Q: The target is a sodium-independent anion transporter from Rhodobacterales.

Target sequence: MQTDPIVLNLRIDQSLYFANAQFLEDYIYDRIVDDTRLKNVVLMCSAVNEIDLSALEALELINIRLKELGITLSLSEVKGPVMDQLDRSHLVEHLTGSIYLSQYDAFRALSQPSVSGVAAQD

Starting minibinder: QPLRLYVFIVPIPLNEDDDEDDDERFLQYLANMAQSFYYAPGEDPDEEEFDEEFLQEFLEEFLEEYLSQ

Here is the predicted structure of the unmutated complex.
């Protein structure tokens, strides 16, 4: 009866704006409440072509809330223009996880126990 | 237009199984992605179809990266 921690992977199917970023926020928060095994969230951004300022602020809040709960937030497959917008916010500097070039890179980094924020443990 | 999420969950084994079964973890990851589900706010998820074209293209690219190590 193993209760392994999990990685929640979310593929976002469109650009992020204020209204839909609220839905993303609500979904993530509901999952945290419903599943205490959650240790990592990866947002797969392959279909995200832009993020407006309000959505950037929502991502910053998600990162802070997840950090308070010991949960990392990572992004994958972020397109150049979106990366430029992320750089305008302080999200990249404060992100508890990483921004991966591909979902495969996220798989490699997060599928093993020694990577999920406890790498220095002995 | 409502946001849609493809959601899949991958467990992180807590056992110190240092086994080099990257293939096994990779296959489990693929199985989880193939079982991914689709979520949209305020929508009836039972009526919405699974996006096979996206999943197939993504799985092919994902497999390609794995094999090109």
């Amino acid at each position: 009866m193993q209760t392994d921690p999990i990685v929640l992977n979310l593929r976002i199917d469109q650009s992020l704006y204020f209204a839909n970023a609220q839905f993303l926020e609500d979904y993530i928060y509901d999952r945290i409440v419903d599943d205490t095994r959650l240790k990592n969230v990866v947002l797969m951004c392959s279909a995200v072509n832009e993020i407006d300022l309000s959505a950037l602020e929502a991502l910053e809040l998600i990162n802070i809330r997840l950090k308070e709960l010991g949960i990392t937030l990572s992004l994958s497959e972020v397109k150049g223009p979106v990366m430029d917008q992320l750089d305008r916010s302080h999200l990249v500097e404060h992100l508890t996880g990483s921004i991966y070039l591909s979902q495969y890179d996220a798989f490699r980094a997060l599928s093993q126990p020694s990577v999920s924020g406890v790498a220095a443990q002995d | 237009q409502p946001l849609r999420l493809y959601v899949f969950i991958v467990p992180i084994p807590l056992n110190e199984d240092d086994d080099e079964d990257d293939d096994e973890r990779f296959l489990q990851y693929l199985a989880n992605m193939a079982q991914s589900f689709y979520y949209a706010p305020g929508e009836d998820p039972d009526e919405e179809e699974f996006d096979e074209e996206f999943l197939q293209e993504f799985l092919e690219e994902f497999l390609e990266e794995y094999l090109s190590q």

A: All structures and binding effects discussed here are computed, not measured.

Q: What does Phe26Val do in the binder's first helix?

A: It gives a predicted gain and becomes the parent, the design that subsequent swaps build on. Phenylalanine touches target Tyr104 and Phe107; valine keeps only Phe107. Binder Ile12 now reaches target Phe107, Leu110 and Ser111, so the smaller side chain may make room for that loop.

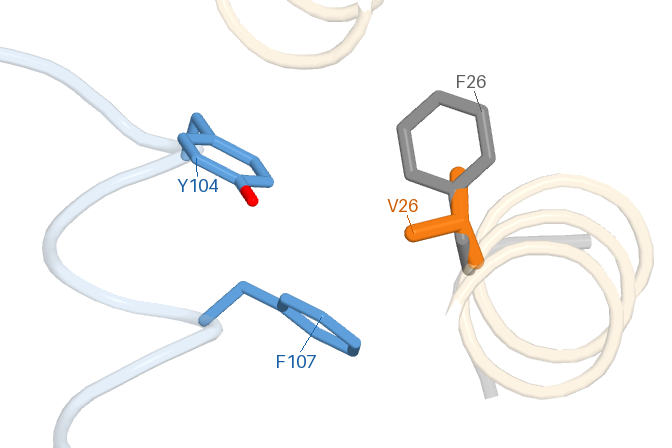
Phe26Val with target Tyr104 and Phe107, showing the old side chain in gray, the new in orange and target residues in blue. Here and below, any dashes link polar atoms that lie close in one sampled model; the description keeps to bonds found in a majority of the models.

Q: And Leu5Ile, in the first strand?

A: The calculation disfavors it, so leucine stays. Both side chains contact target Phe23, Leu24 and Tyr27, but isoleucine trades target Ile12 for Leu10. Branching nearer the backbone may fit this hydrophobic patch less well.

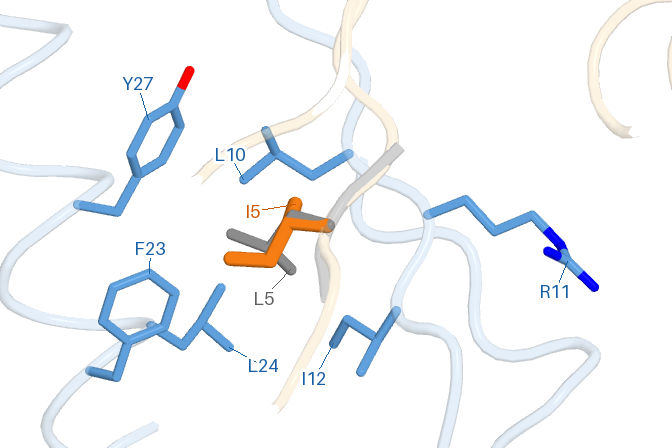
Leu5Ile among target Leu10, Ile12, Phe23, Leu24 and Tyr27.

Q: How does Pro41Asp fare in the second strand?

A: It is predicted to be neutral and is not kept. Either residue only grazes target Phe23, which may explain the indifference.

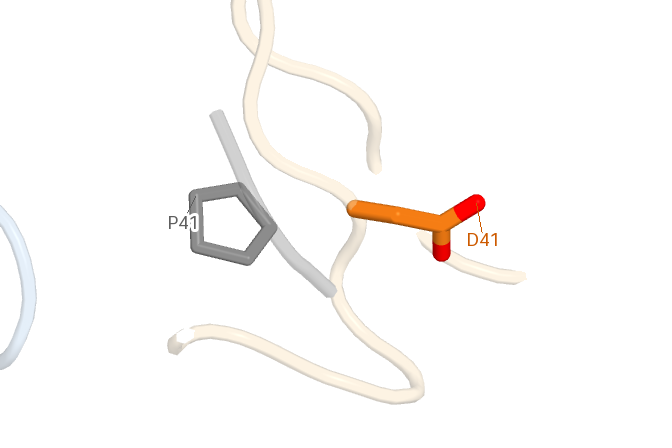
Pro41Asp, with no target residue near enough to show.

Q: What about Leu14Tyr in a loop, with Phe54Met in the second helix?

A: The pair ranks worse and is dropped. Tyrosine keeps the backbone hydrogen bond to target Asp4, but rests against Pro113 in place of Gln2, Asp4, Pro5 and Ser111. Methionine holds target Arg11 and loses Met44. Either loss of packing could be responsible.

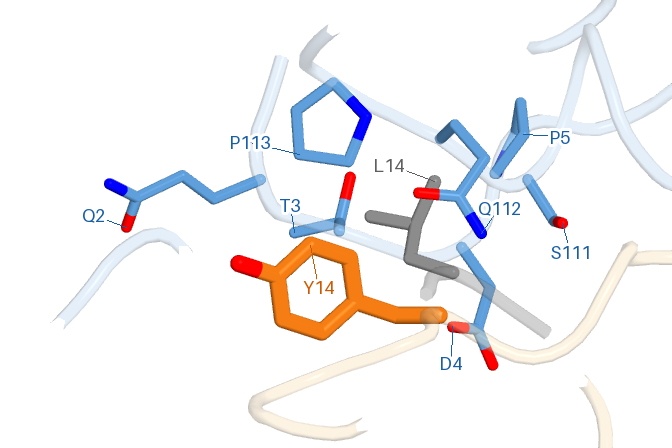
Leu14Tyr near target Gln2, Asp4, Pro5, Ser111 and Pro113.

Q: Suppose Pro41Asp comes with Gly42Glu, in the adjoining loop?

A: This step is favored, and both swaps join the parent. Glutamate lies against target Phe23, which glycine hardly reaches. Since Pro41Asp alone is neutral, the benefit probably comes from Gly42Glu, whose side-chain carbons can cover part of the ring.

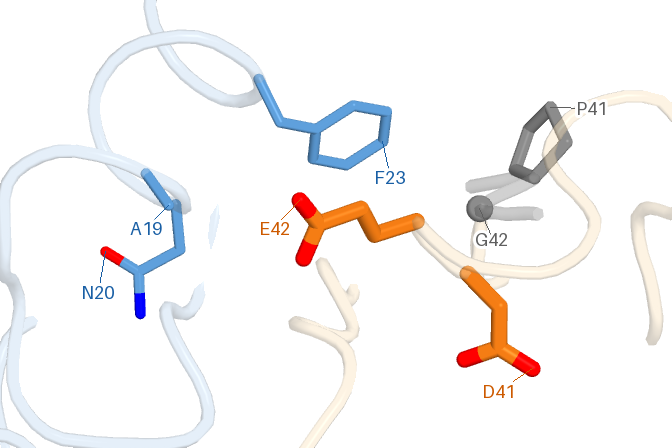
Gly42Glu and Pro41Asp with target Ala19, Asn20 and Phe23.

Q: What happens with Leu3Tyr, near the binder's N-terminus?

A: A large predicted loss, leaving the parent unchanged. Leucine contacts target Gln14, Asn20 and Phe23, whereas tyrosine loses Phe23. The site may be unable to accommodate a long, rigid ring.

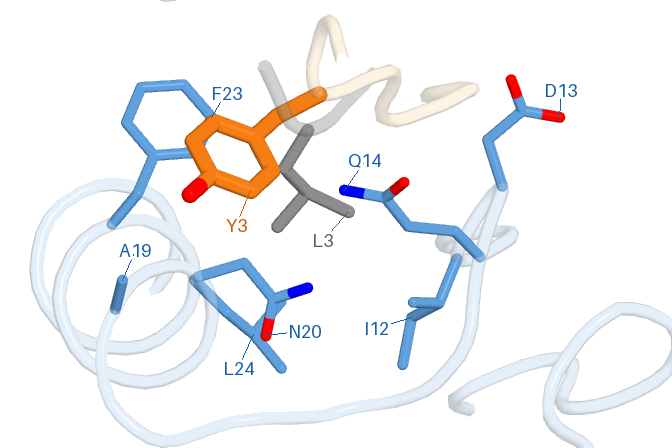
Leu3Tyr beside target Gln14, Asn20 and Phe23.

Q: And the loop swaps Glu16Phe and Glu42Lys?

A: Together they are predicted to be deleterious, and neither is kept. Each retains its target partner, Pro113 and Phe23 respectively, but binder Ile12 loses target Phe107 and Leu110. That loosening or the removal of two negative charges might matter; the swaps' effects cannot be separated.

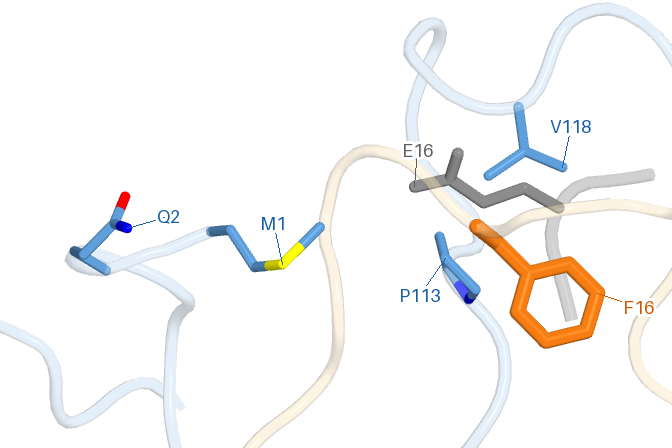
Glu16Phe near target Met1, Gln2, Pro113 and Val118.

Q: What do Phe58Glu and Glu65Gln do in the second helix?

A: They rank better and are carried forward. Binder Glu58 gives up phenylalanine's contacts with target Met44 and Gln103 for a salt bridge to target Arg11. Binder Gln65 hydrogen-bonds to target Glu77 and the backbone of Gln103 and Tyr104. An amide can donate hydrogen bonds where a carboxylate cannot, so both swaps plausibly help, though neither is tried alone.

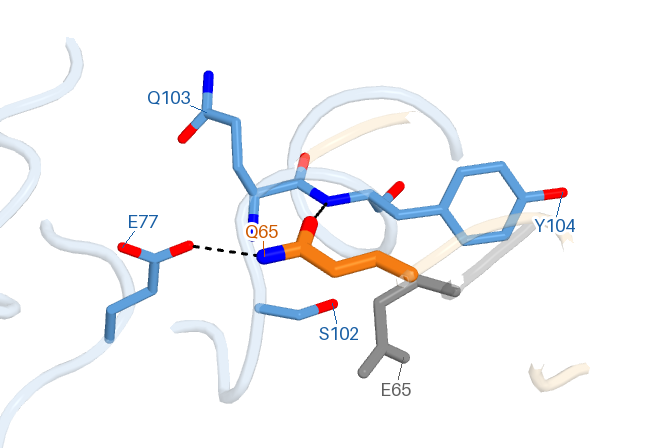
Glu65Gln with target Glu77, Ser102, Gln103 and Tyr104.

Q: How about Pro11Arg, at the end of the first strand?

A: It is predicted to be beneficial and enters the parent. Proline only brushes the target, while arginine lies along target Asp4 and Ile6 and forms a salt bridge with Asp4. Its length and positive charge appear to suit this spot.

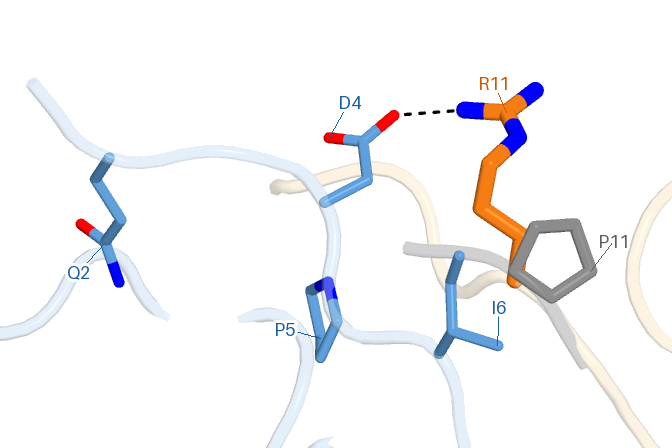
Pro11Arg alongside target Gln2, Asp4, Pro5 and Ile6.

Q: And Ala40Val, in the second strand?

A: The calculation favors it, so it is retained. Both residues touch target Tyr27, and no new partner explains the gain. Valine may cover more of the ring, and it generally suits strands better than alanine.

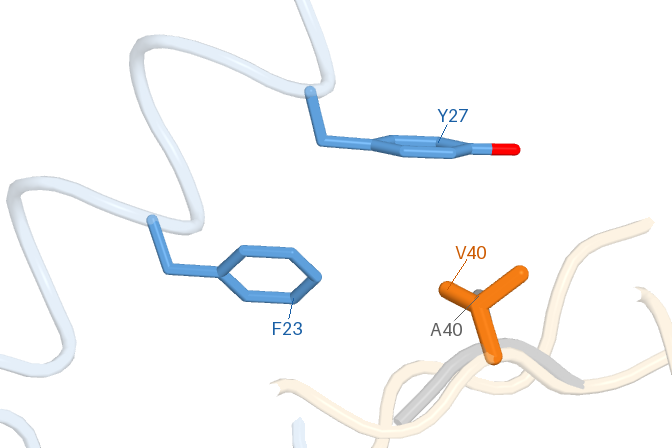
Ala40Val with target Phe23 and Tyr27.

Q: What does Leu5Asp do in the first strand?

A: It ranks far worse and is discarded. Leucine nestles among target Ile12, Phe23, Leu24 and Tyr27, but with aspartate the binder cannot be placed reliably. Burying a charge among those hydrophobic residues is probably too costly.

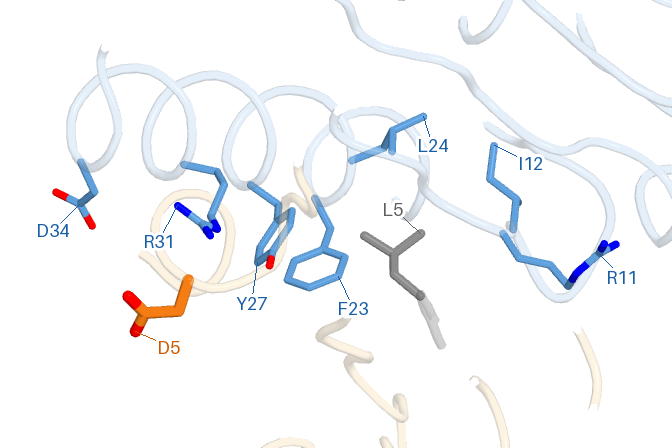
Leu5Asp laid onto the parent's pose, near target Ile12, Phe23, Leu24 and Tyr27.

Q: What about Asp22Ala with Tyr29Asn, both in the first helix?

A: The predicted loss is large, and the parent stands. Alanine gives up the hydrogen bond to target Tyr104 and the contact with Phe107. Asparagine still touches target Phe107 but loses the hydrogen bond to Gln103. Both replacements may be too short, and alanine also lacks a polar side chain.

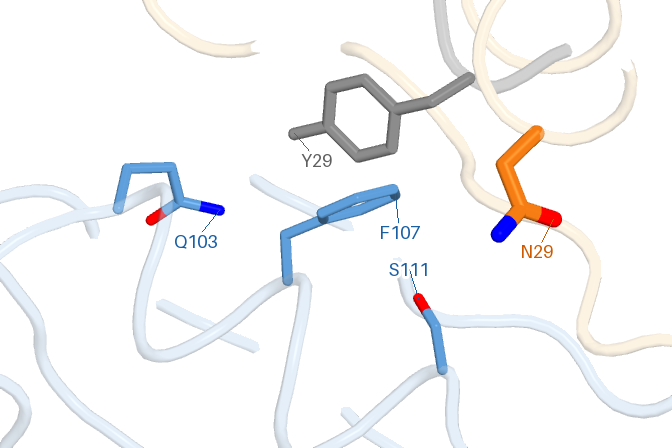
Tyr29Asn near target Gln103, Phe107 and Ser111.

Q: And Arg25Gln in that helix, with Glu42Arg in a loop?

A: This step is strongly disfavored and set aside. Glutamine exchanges contact with target Phe107 for a hydrogen bond to Arg108, while binder Arg42 touches target Ala19 and Phe23. The first strand also loses packing against target Val7, Leu8 and Leu38, which may contribute. Neither swap can be singled out.

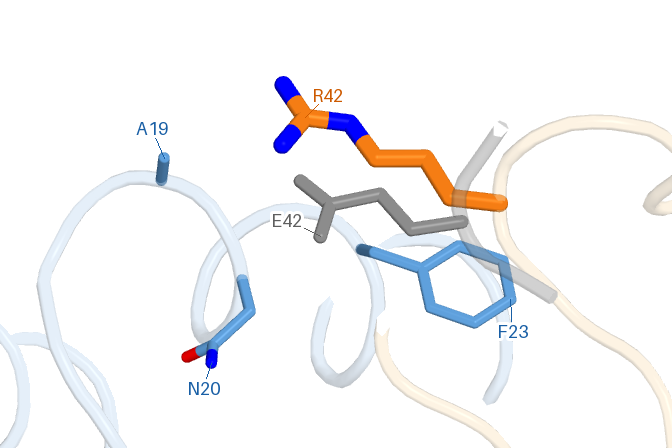
Glu42Arg with target Ala19, Asn20 and Phe23.

Q: How does Arg25Trp do by itself?

A: It ranks worse, so arginine remains. Tryptophan keeps target Phe107 and adds Arg108, yet binder Ile9, Val10 and Ile12 lose packing against target Leu38, Val7 and Ser111, respectively. The bulky ring may displace that stretch of the binder.

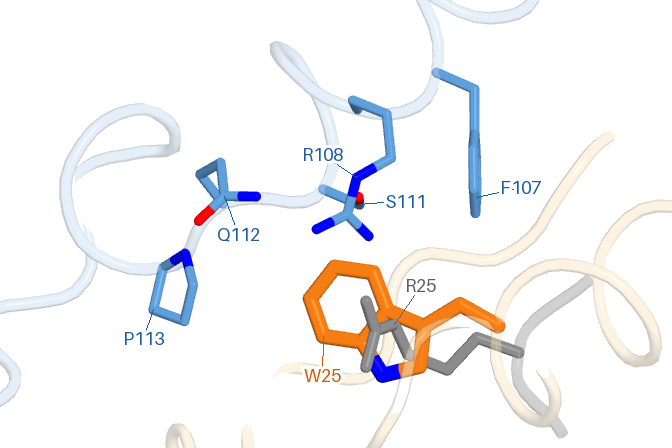
Arg25Trp beside target Phe107, Arg108 and Ser111.

Q: What comes of Ile12Leu in a loop, plus Phe62Arg in the second helix?

A: They are predicted to be strongly deleterious and are not adopted. Leucine keeps the backbone hydrogen bond to target Pro5 but loses Phe107. Arginine gains a salt bridge to target Glu77 while abandoning Tyr104 and Phe107. The new charge pair apparently cannot offset the combined loss of packing.

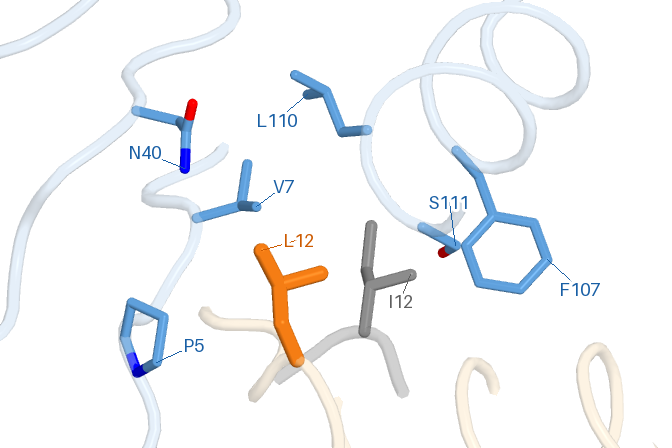
Ile12Leu among target Pro5, Val7, Phe107, Leu110 and Ser111.

Q: And Asp22Glu, in the first helix?

A: The prediction is essentially unchanged, and aspartate stays. Glutamate preserves the hydrogen bond to target Tyr104 and the contact with Phe107, so either acid seems to serve.

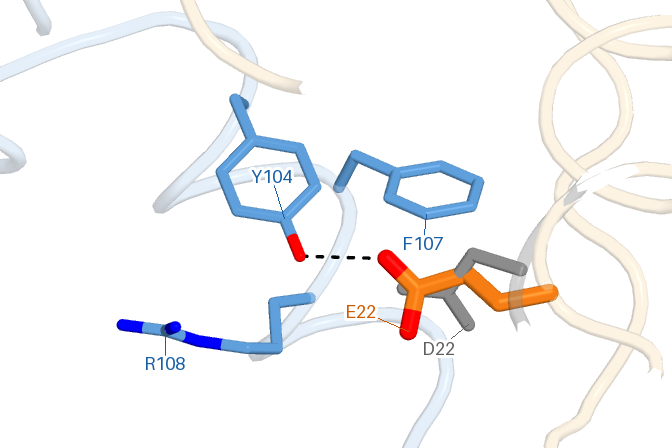
Asp22Glu with target Tyr104, Phe107 and Arg108.

Q: Which design ranks best overall?

A: The one carrying Phe26Val, Pro41Asp, Gly42Glu, Phe58Glu, Glu65Gln, Pro11Arg and Ala40Val. It ranks far better than the start, and its interface is predicted with confidence.

Final sequence: QPLRLYVFIVRIPLNEDDDEDDDERVLQYLANMAQSFYYVDEEDPDEEEFDEEFLQEELEEFLEQYLSQ

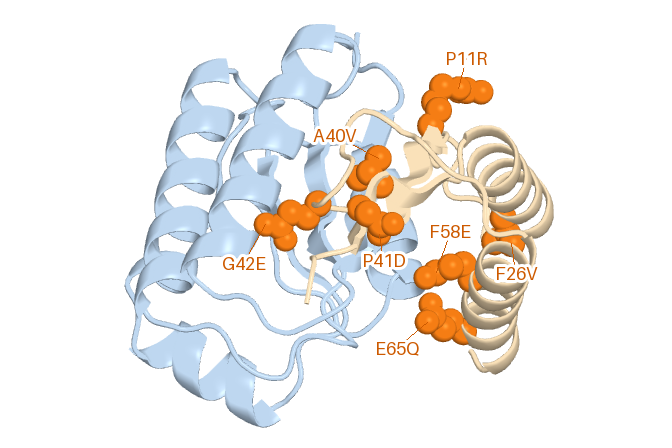
The final complex, with the target pale blue, the binder pale orange and the changed side chains as orange spheres.

Q: What does this target want from a binder?

A: The predictions favor a binder strand whose backbone pairs with the target from Pro5 to Asp13. Around target Phe23 and Tyr27, they prefer leucines at binder positions 3 and 5, valine at 40 and probably glutamate at 42. Around target Tyr104 and Phe107, the preferred design has binder Ile12, a compact Val26, aromatic Tyr29 and Phe62, Arg25 and an acid at 22. Its polar partners are complementary: binder Arg11 meets target Asp4, binder Glu58 meets target Arg11, and binder Gln65 meets target Glu77.

In the binder, the calculations argue against aspartate or isoleucine at 5 and large rings at 3, 25 or 26. Positive charge at 42 and swaps that remove contacts with target Phe107 also look unfavorable, though that evidence comes only from paired swaps.